Biochemist: The target is a cytochrome b5 heme-binding domain-containing protein from Smittium: MPVASNKESGNRRLPRFARLKPGHSHLDWIKLTTSNVDLRGVDSIRPYSLEEVSKHNKRSDCWMIINNRIYNVTPYLPFHPGGKGELMRAAGKDGTQLFMEYHSWVNPHSMLKACLVGFLS

The starting minibinder is: QLSLAQQFERMYKNMGKTPEDYERLLDRIEDAIENEGGSLSKKELYQLIDMFNVFSAEYELAKAAAQ

Here is the predicted structure of the unmutated complex.
């Protein structure tokens, strides 16, 4: 596929080495979070201890604390451009610094509101 | 001094939010990925790709709003 010879929309404009997996653009994430799909996986929003959050540290069950809010980031992992491995560095932990290093221009709550499970107590 | 990601963040914060503004920003980020991508660290490259991905979504929404 010719690079830069066609003005493709979205991520497909980028060279092949920089493209995201089809269906996993940020626009696709926005569409998912505005759907009625349950992305939280919990019955209610409540406080959690660090110890409780730390149990959610697997690729199949991944929580992350950002600015004292706790998010189920499991459904987000496939949408992350750097892959699941970078996000897993903060799995079950406070990932505020990691988030700000990669996404300083993004409001974390606006991005992850649909995945909110609680707050750190 | 400023990293490429920091430069693009400044552009984003200082620009209007019309489709044309997004087009200029996205063109700049795309050029940086194509021209500098091989010399960037993995982290820096992912930051630029992430920026392009996020701003592309905003661009599509801005186009839809402008009709």
């Amino acid at each position: 596929m010719p690079v830069a010879s066609n003005k493709e929309s979205g991520n497909r404009r980028l060279p092949r080495f920089a493209r995201l997996k089809p269906g996993h653009s940020h626009l696709d994430w926005i569409k998912l979070t505005t759907s009625n799909v349950d992305l939280r996986g919990v019955d209610s929003i409540r406080p959690y201890s660090l110890e409780e959050v730390s149990k959610h540290n697997k690729r199949s069950d991944c929580w992350m604390i950002i600015n004292n809010r706790i998010y189920n980031v499991t459904p987000y992992l496939p949408f992350h451009p750097g892959g699941k491995g970078e996000l897993m560095r903060a799995a079950g932990k406070d990932g505020t610094q990691l988030f700000m290093e990669y996404h300083s221009w993004v409001n974390p709550h606006s991005m992850l509101k649909a995945c909110l499970v609680g707050f750190l107590s | 001094q400023l990293s490429l990601a920091q430069q693009f963040e400044r552009m984003y914060k200082n620009m209007g939010k019309t489709p044309e503004d997004y087009e200029r920003l996205l063109d700049r980020i795309e050029d940086a990925i194509e021209n500098e991508g091989g010399s960037l660290s993995k982290k820096e490259l992912y930051q630029l790709i992430d920026m392009f991905n996020v701003f592309s979504a905003e661009y599509e929404l801005a186009k839809a709003a402008a009709q």

Where do they meet?

Structural biologist: The binder's second helix lies against target Arg13, Leu14 and Pro15. Its third runs past target Phe17, His26, Leu27, Pro81 and the stretch from Glu101 to Trp105, which its first helix also reaches. All structures and outcomes here are computed, not measured.

Biochemist: The first round puts valine in place of Ile49 and tyrosine in place of Asp50, on the binder's third helix. What happens?

Structural biologist: The pair is predicted to be neutral, so the parent sequence, the best so far, stays. Valine still touches target Ala18. Tyrosine remains against target Pro81 and Trp105 but hydrogen-bonds to Tyr76 instead of His103, perhaps an even trade.

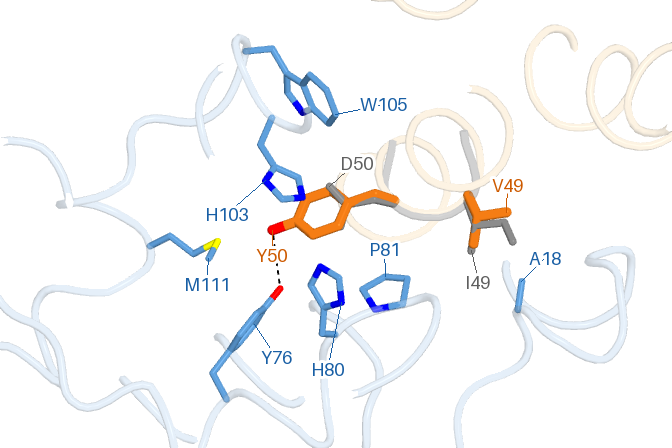
Valine in place of Ile49 and tyrosine in place of Asp50, with old side chains gray, new ones orange and target residues, including Ala18, Tyr76 and His103, blue. Here and below, any dashes link polar atoms that lie close in one sampled model; the text follows the consensus of the predictions, so the two can differ.

Biochemist: On the second helix, what about aspartate in place of Leu26, tyrosine in place of Glu30 and tryptophan in place of Glu34?

Structural biologist: Neutral by the score, and not kept. Both aromatics hydrogen-bond to the backbone of target Arg13. Salt bridges to that arginine give way to bridges from binder Asp26 and Asp27 to target Arg12, so gains may cancel losses.

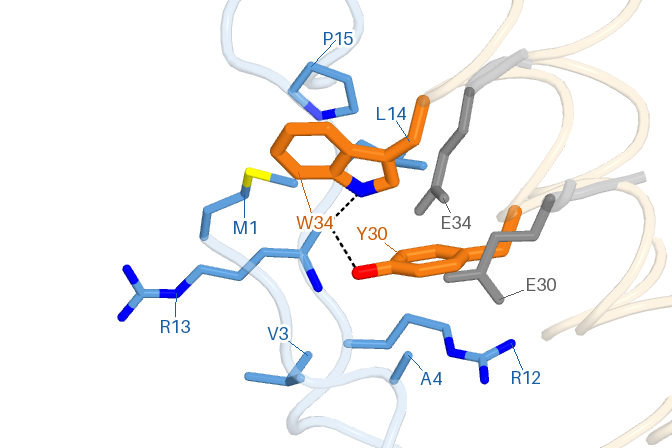
Tyrosine in place of Glu30 and tryptophan in place of Glu34, near target Arg12 through Pro15.

Biochemist: And tyrosine in place of Asp50 with leucine in place of Ala57?

Structural biologist: That is predicted to be deleterious and is dropped. Binder Ala57 sat against target His26 and Leu27, where leucine might be crowded, but the variant has no reliable placement to check.

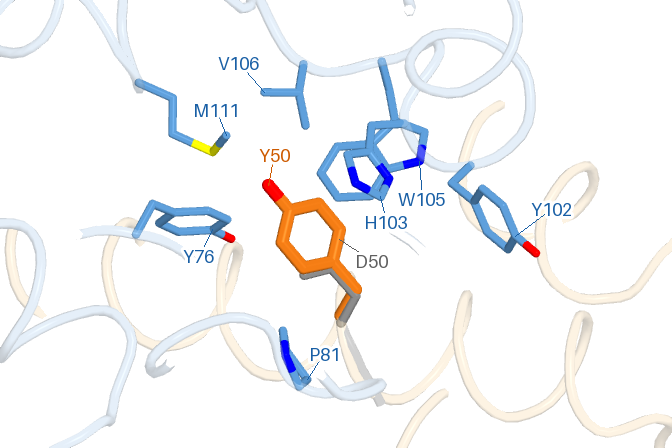
Tyrosine in place of Asp50, with target Pro81, His103 and Trp105.

Biochemist: Aspartate in place of Glu30 and arginine in place of Lys43 preserve both charges. How do they fare?

Structural biologist: They are inferior by the score. The original side chains formed salt bridges with target Arg13 and Glu101, respectively. Reach and shape may matter alongside charge, though the new arrangement is uncertain.

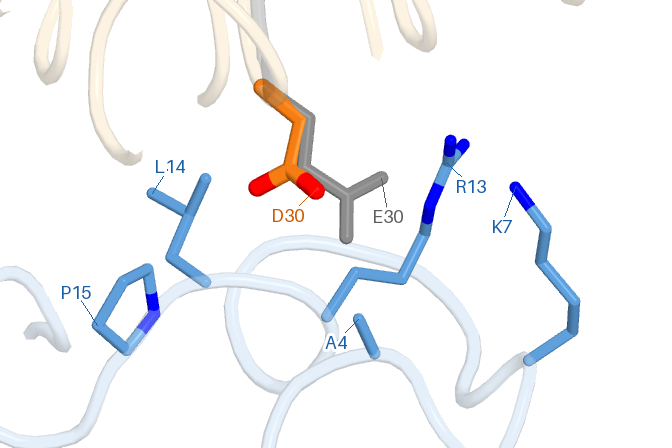
Aspartate in place of Glu30, overlaid on the parent's pose near target Arg13 and Leu14.

Biochemist: What about phenylalanine in place of Tyr46 and aspartate in place of Asn53?

Structural biologist: This round is predicted to be beneficial and supplies the new parent sequence. Phenylalanine keeps target Gly82 and adds Tyr102. Aspartate, like asparagine, touches target Leu20 and Ser25 and hydrogen-bonds to the His26 backbone. The added ring contact may help, but neither swap is isolated.

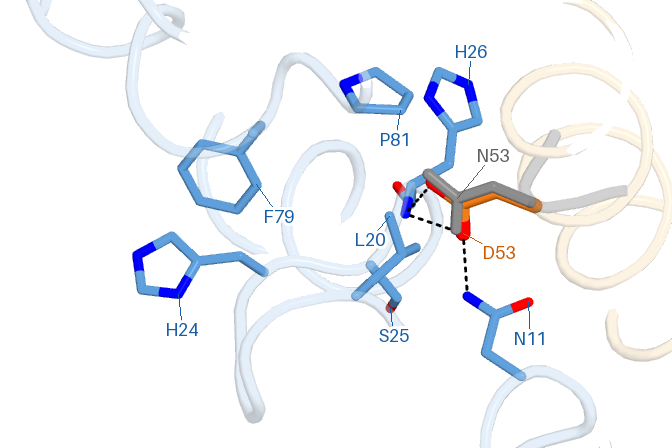
Aspartate in place of Asn53, beside target Leu20, Ser25 and His26.

Biochemist: Next, phenylalanine in place of both Asp50 and Tyr59?

Structural biologist: Superior by the score, and both carry forward. Binder position 50 gives up its hydrogen bond to target His103 and sets a ring among Pro81, His103, Trp105 and Val106. That largely nonpolar patch plausibly suits a ring better than a charge, which is costly to bury. Binder position 59 has no persistent target contact either way.

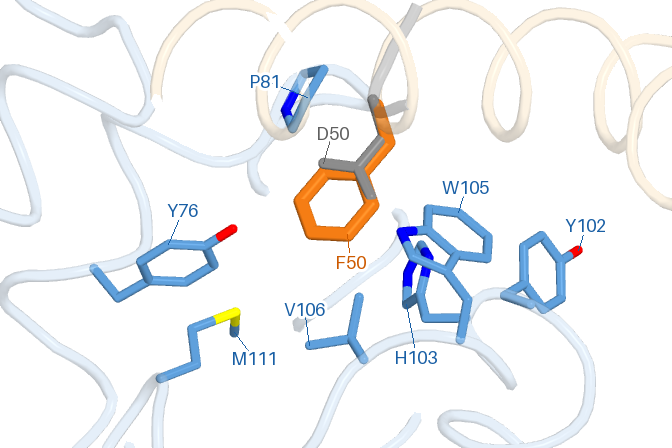
Phenylalanine in place of Asp50, among target Pro81, His103, Trp105 and Val106.

Biochemist: Then tryptophan in place of Tyr12, tyrosine in place of Phe46 and serine in place of Asp53?

Structural biologist: Together they are predicted to be beneficial, and the parent sequence takes all three. Tryptophan, on the first helix, only grazes target Trp105, while tyrosine touches Gly82 and Tyr102. Serine abandons the backbone bond to target His26 for contact with Pro81. Binder Ile49 gains target Leu14 and Phe17, so the helix may settle more snugly.

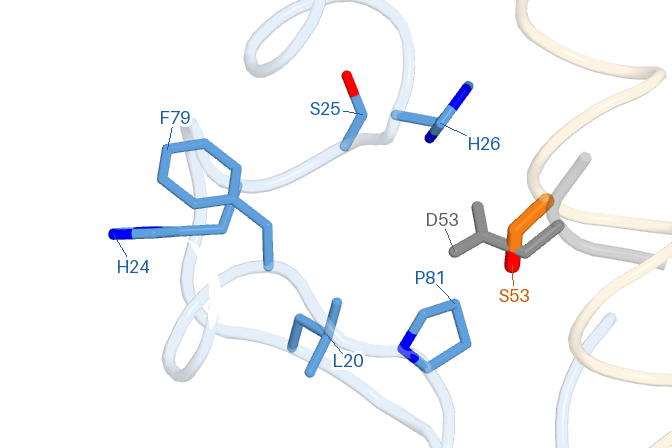
Serine in place of Asp53, near target His26 and Pro81.

Biochemist: How about tryptophan in place of Lys43, leucine in place of Phe50 and tyrosine in place of Phe52?

Structural biologist: Far inferior by the score. The swaps alter residues facing target Glu101, the Trp105 patch and Leu14 all at once. Without a trustworthy model of the complex, the cause stays open.

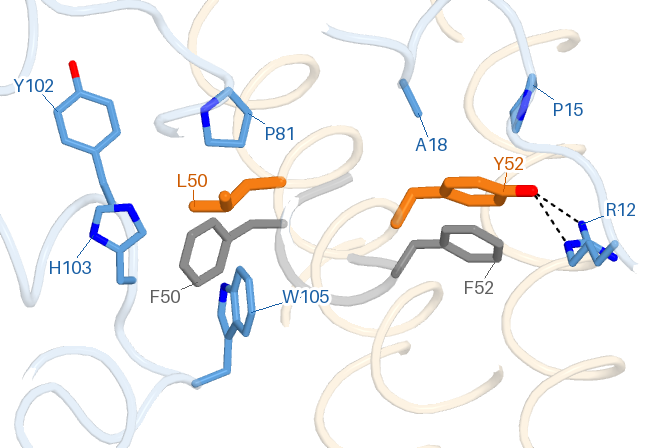
Leucine in place of Phe50 and tyrosine in place of Phe52, with target Pro15, Pro81 and Trp105.

Biochemist: And phenylalanine in place of Leu26, aspartate in place of Glu30 and isoleucine in place of Val54?

Structural biologist: These are predicted to be strongly deleterious. Binder positions 26 and 54 keep their contacts, but the shorter aspartate hardly reaches target Arg13 and loses the salt bridge. That is a likely contributor, consistent with the earlier round containing this swap.

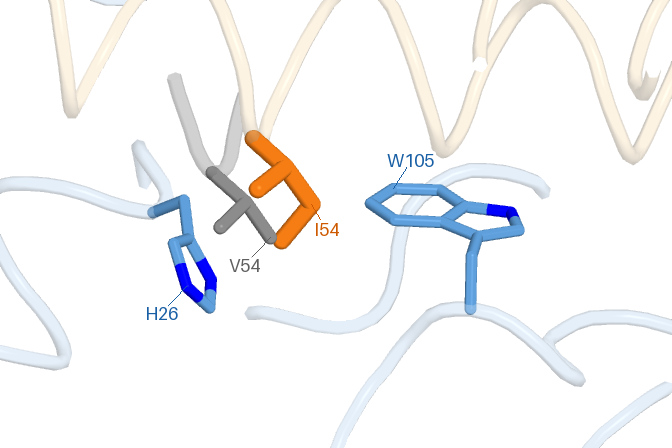
Isoleucine in place of Val54, beside target His26 and Trp105.

Biochemist: What of leucine in place of Glu9, tyrosine in place of Glu30 and valine in place of Phe52?

Structural biologist: The result is superior by the score and becomes the parent sequence. Leucine offers target Trp105 a nonpolar neighbour. Tyrosine lies against target Arg13 and Leu14 and hydrogen-bonds to the Gly10 backbone, while binder Asp31 and Glu34 form salt bridges to that arginine. Valine only brushes target Leu14, possibly leaving room for the tyrosine.

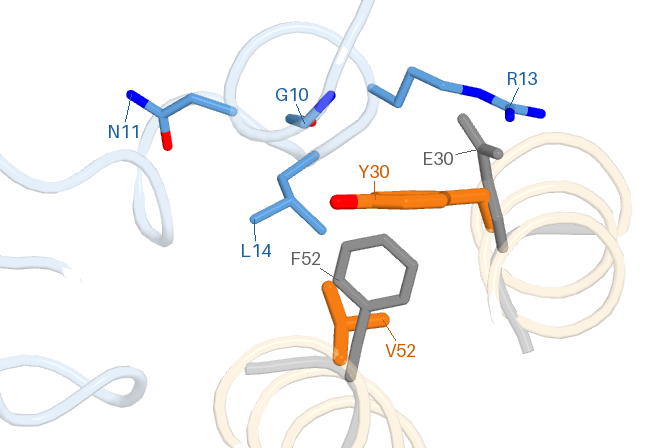
Tyrosine in place of Glu30 and valine in place of Phe52, near target Gly10, Arg13 and Leu14.

Biochemist: Now lysine in place of Phe50 and alanine in place of Glu60?

Structural biologist: Strongly deleterious, by prediction, so the parent sequence stands. Lysine would bring charge into the target's Trp105 patch, and alanine could lose contact with target Leu27. Both are inferences, since the binder cannot be placed with confidence.

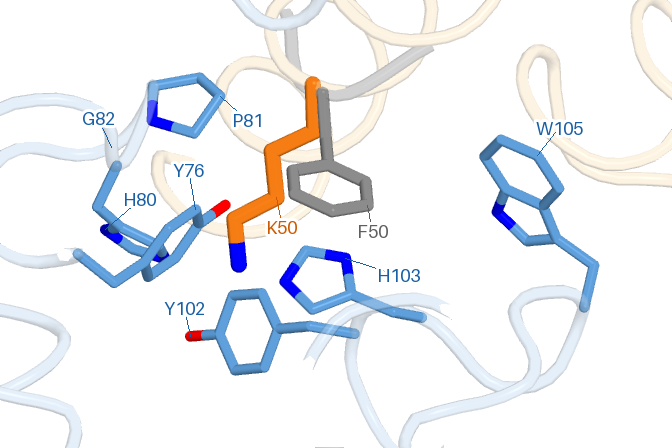
Lysine in place of Phe50, overlaid on the parent's pose near target Pro81, His103 and Trp105.

Biochemist: What follows from leucine in place of Ile49 and glutamine in place of Met51?

Structural biologist: A design far inferior by the score. Isoleucine fitted against target Phe17, Ala18 and Pro81, and methionine against Trp105. Changed branching or added polarity could spoil that fit, but no dependable structure emerges.

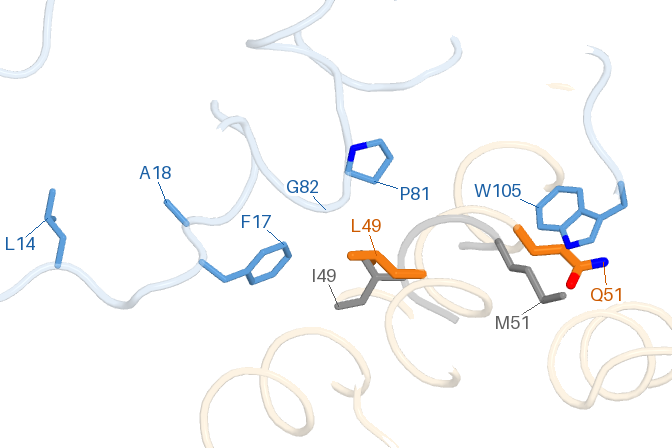
Leucine in place of Ile49 and glutamine in place of Met51, with target Phe17, Ala18 and Trp105.

Biochemist: Suppose two starting residues return, glutamate in place of Tyr30 and aspartate in place of Phe50?

Structural biologist: That is predicted to be strongly deleterious. Glutamate regains its salt bridge to target Arg13 but loses Gly10 and Leu14. Aspartate regains its hydrogen bond to target His103 but loses Pro81 and Val106. The polar links apparently cannot replace what the two rings provide.

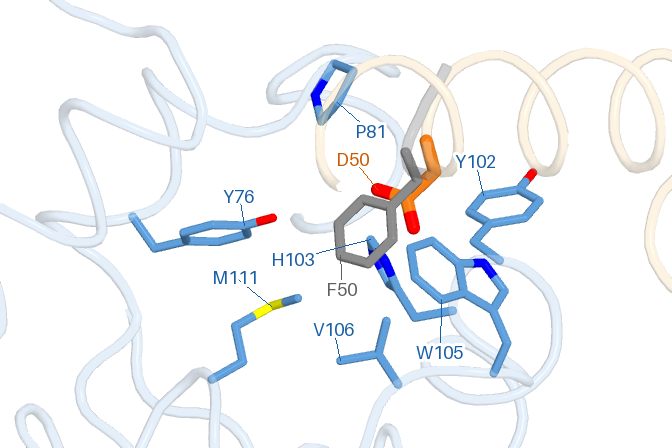
Aspartate in place of Phe50, near target Pro81, His103 and Val106.

Biochemist: And methionine in place of Leu9 with phenylalanine in place of Leu61?

Structural biologist: Inferior by the score. Methionine keeps target Trp105, and phenylalanine, far along the third helix, touches target Ile30 as well as Leu27. Binder Lys43 loses its salt bridge to target Glu101, but the local contacts don't explain the decline.

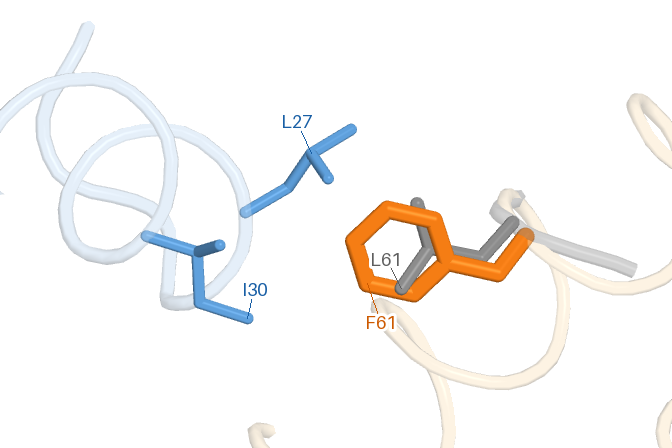
Phenylalanine in place of Leu61, beside target Leu27 and Ile30.

Biochemist: What about aspartate in place of both Tyr46 and Ser53?

Structural biologist: The pair is predicted to be strongly deleterious. Binder position 46 loses target Phe17, Glu86 and Tyr102. The binder shifts, and its Asp27 and Asp31 let go of target Arg13, although its Asp53 recovers the backbone bond to target His26. Since Asp53 belonged to an earlier improvement, the missing ring is the likelier cause.

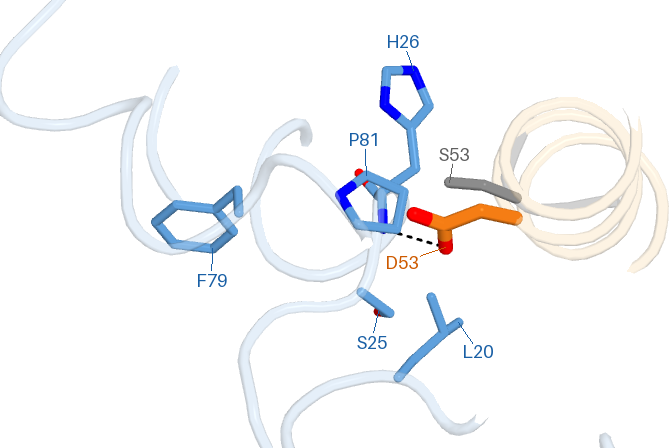
Aspartate in place of Ser53, near target Leu20, Ser25 and His26.

Biochemist: Then tyrosine in place of both Leu9 and Ile49, with threonine in place of Ser53?

Structural biologist: By the score, that is far inferior. Binder positions 9 and 53 keep their partners. Binder Tyr49 reaches target Leu14 and Pro15 but leaves Pro81, while binder Leu45 and Phe55 lose target Phe17 and Trp105, respectively. The added bulk may displace its neighbours.

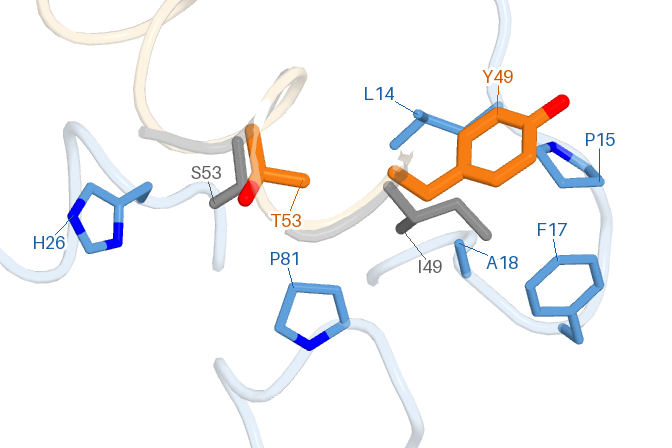
Tyrosine in place of Ile49 and threonine in place of Ser53, near target Leu14, Phe17 and Pro81.

Biochemist: And leucine in place of Ile33, with methionine in place of both Val52 and Glu60?

Structural biologist: This round is predicted to be strongly deleterious. The new side chains still meet target Pro15, Leu14 and Leu27, respectively. Binder Tyr30 loses target Arg13, though that hardly explains so large a drop.

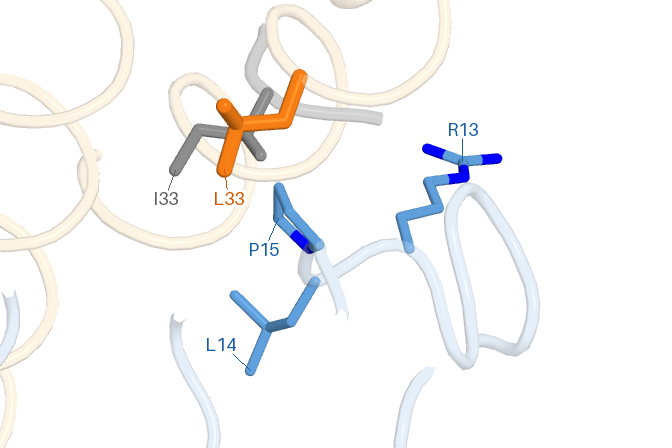
Leucine in place of Ile33, beside target Arg13, Leu14 and Pro15.

Biochemist: Which design is best overall?

Structural biologist: The one from round ten, far superior to the start by the score. It carries Leu9, Trp12, Tyr30, Phe50, Val52, Ser53 and Phe59: QLSLAQQFLRMWKNMGKTPEDYERLLDRIYDAIENEGGSLSKKELYQLIFMVSVFSAEFELAKAAAQ

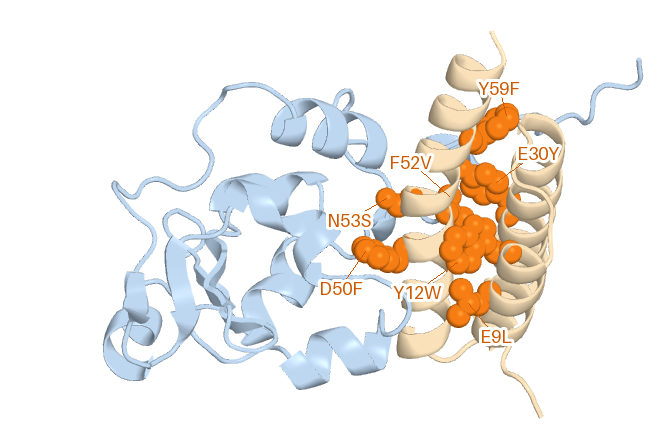
The final complex, with the target pale blue, the binder pale orange and side chains that differ from the start as orange spheres.

Biochemist: So what does this target want from a binder?

Structural biologist: The swaps came in groups, so individual preferences are inferred. On the binder's third helix, the predictions favor phenylalanine at 50 against target Pro81 and Trp105, an aromatic at 46 by target Tyr102, isoleucine at 49 by target Phe17, and a small serine at 53. Nonpolar binder residues at 9, 51, 54 and 55 surround target Trp105. On the second helix, the predictions favor tyrosine at 30, alongside valine at 52 on the third, with acids at 27, 31 and 34 holding target Arg13.

They disfavor combinations that put charge at binder position 50, aspartate at 30 or 46, or leucine or tyrosine at 49. Even conservative swaps deserve caution, since similar chemistry need not give the same fit.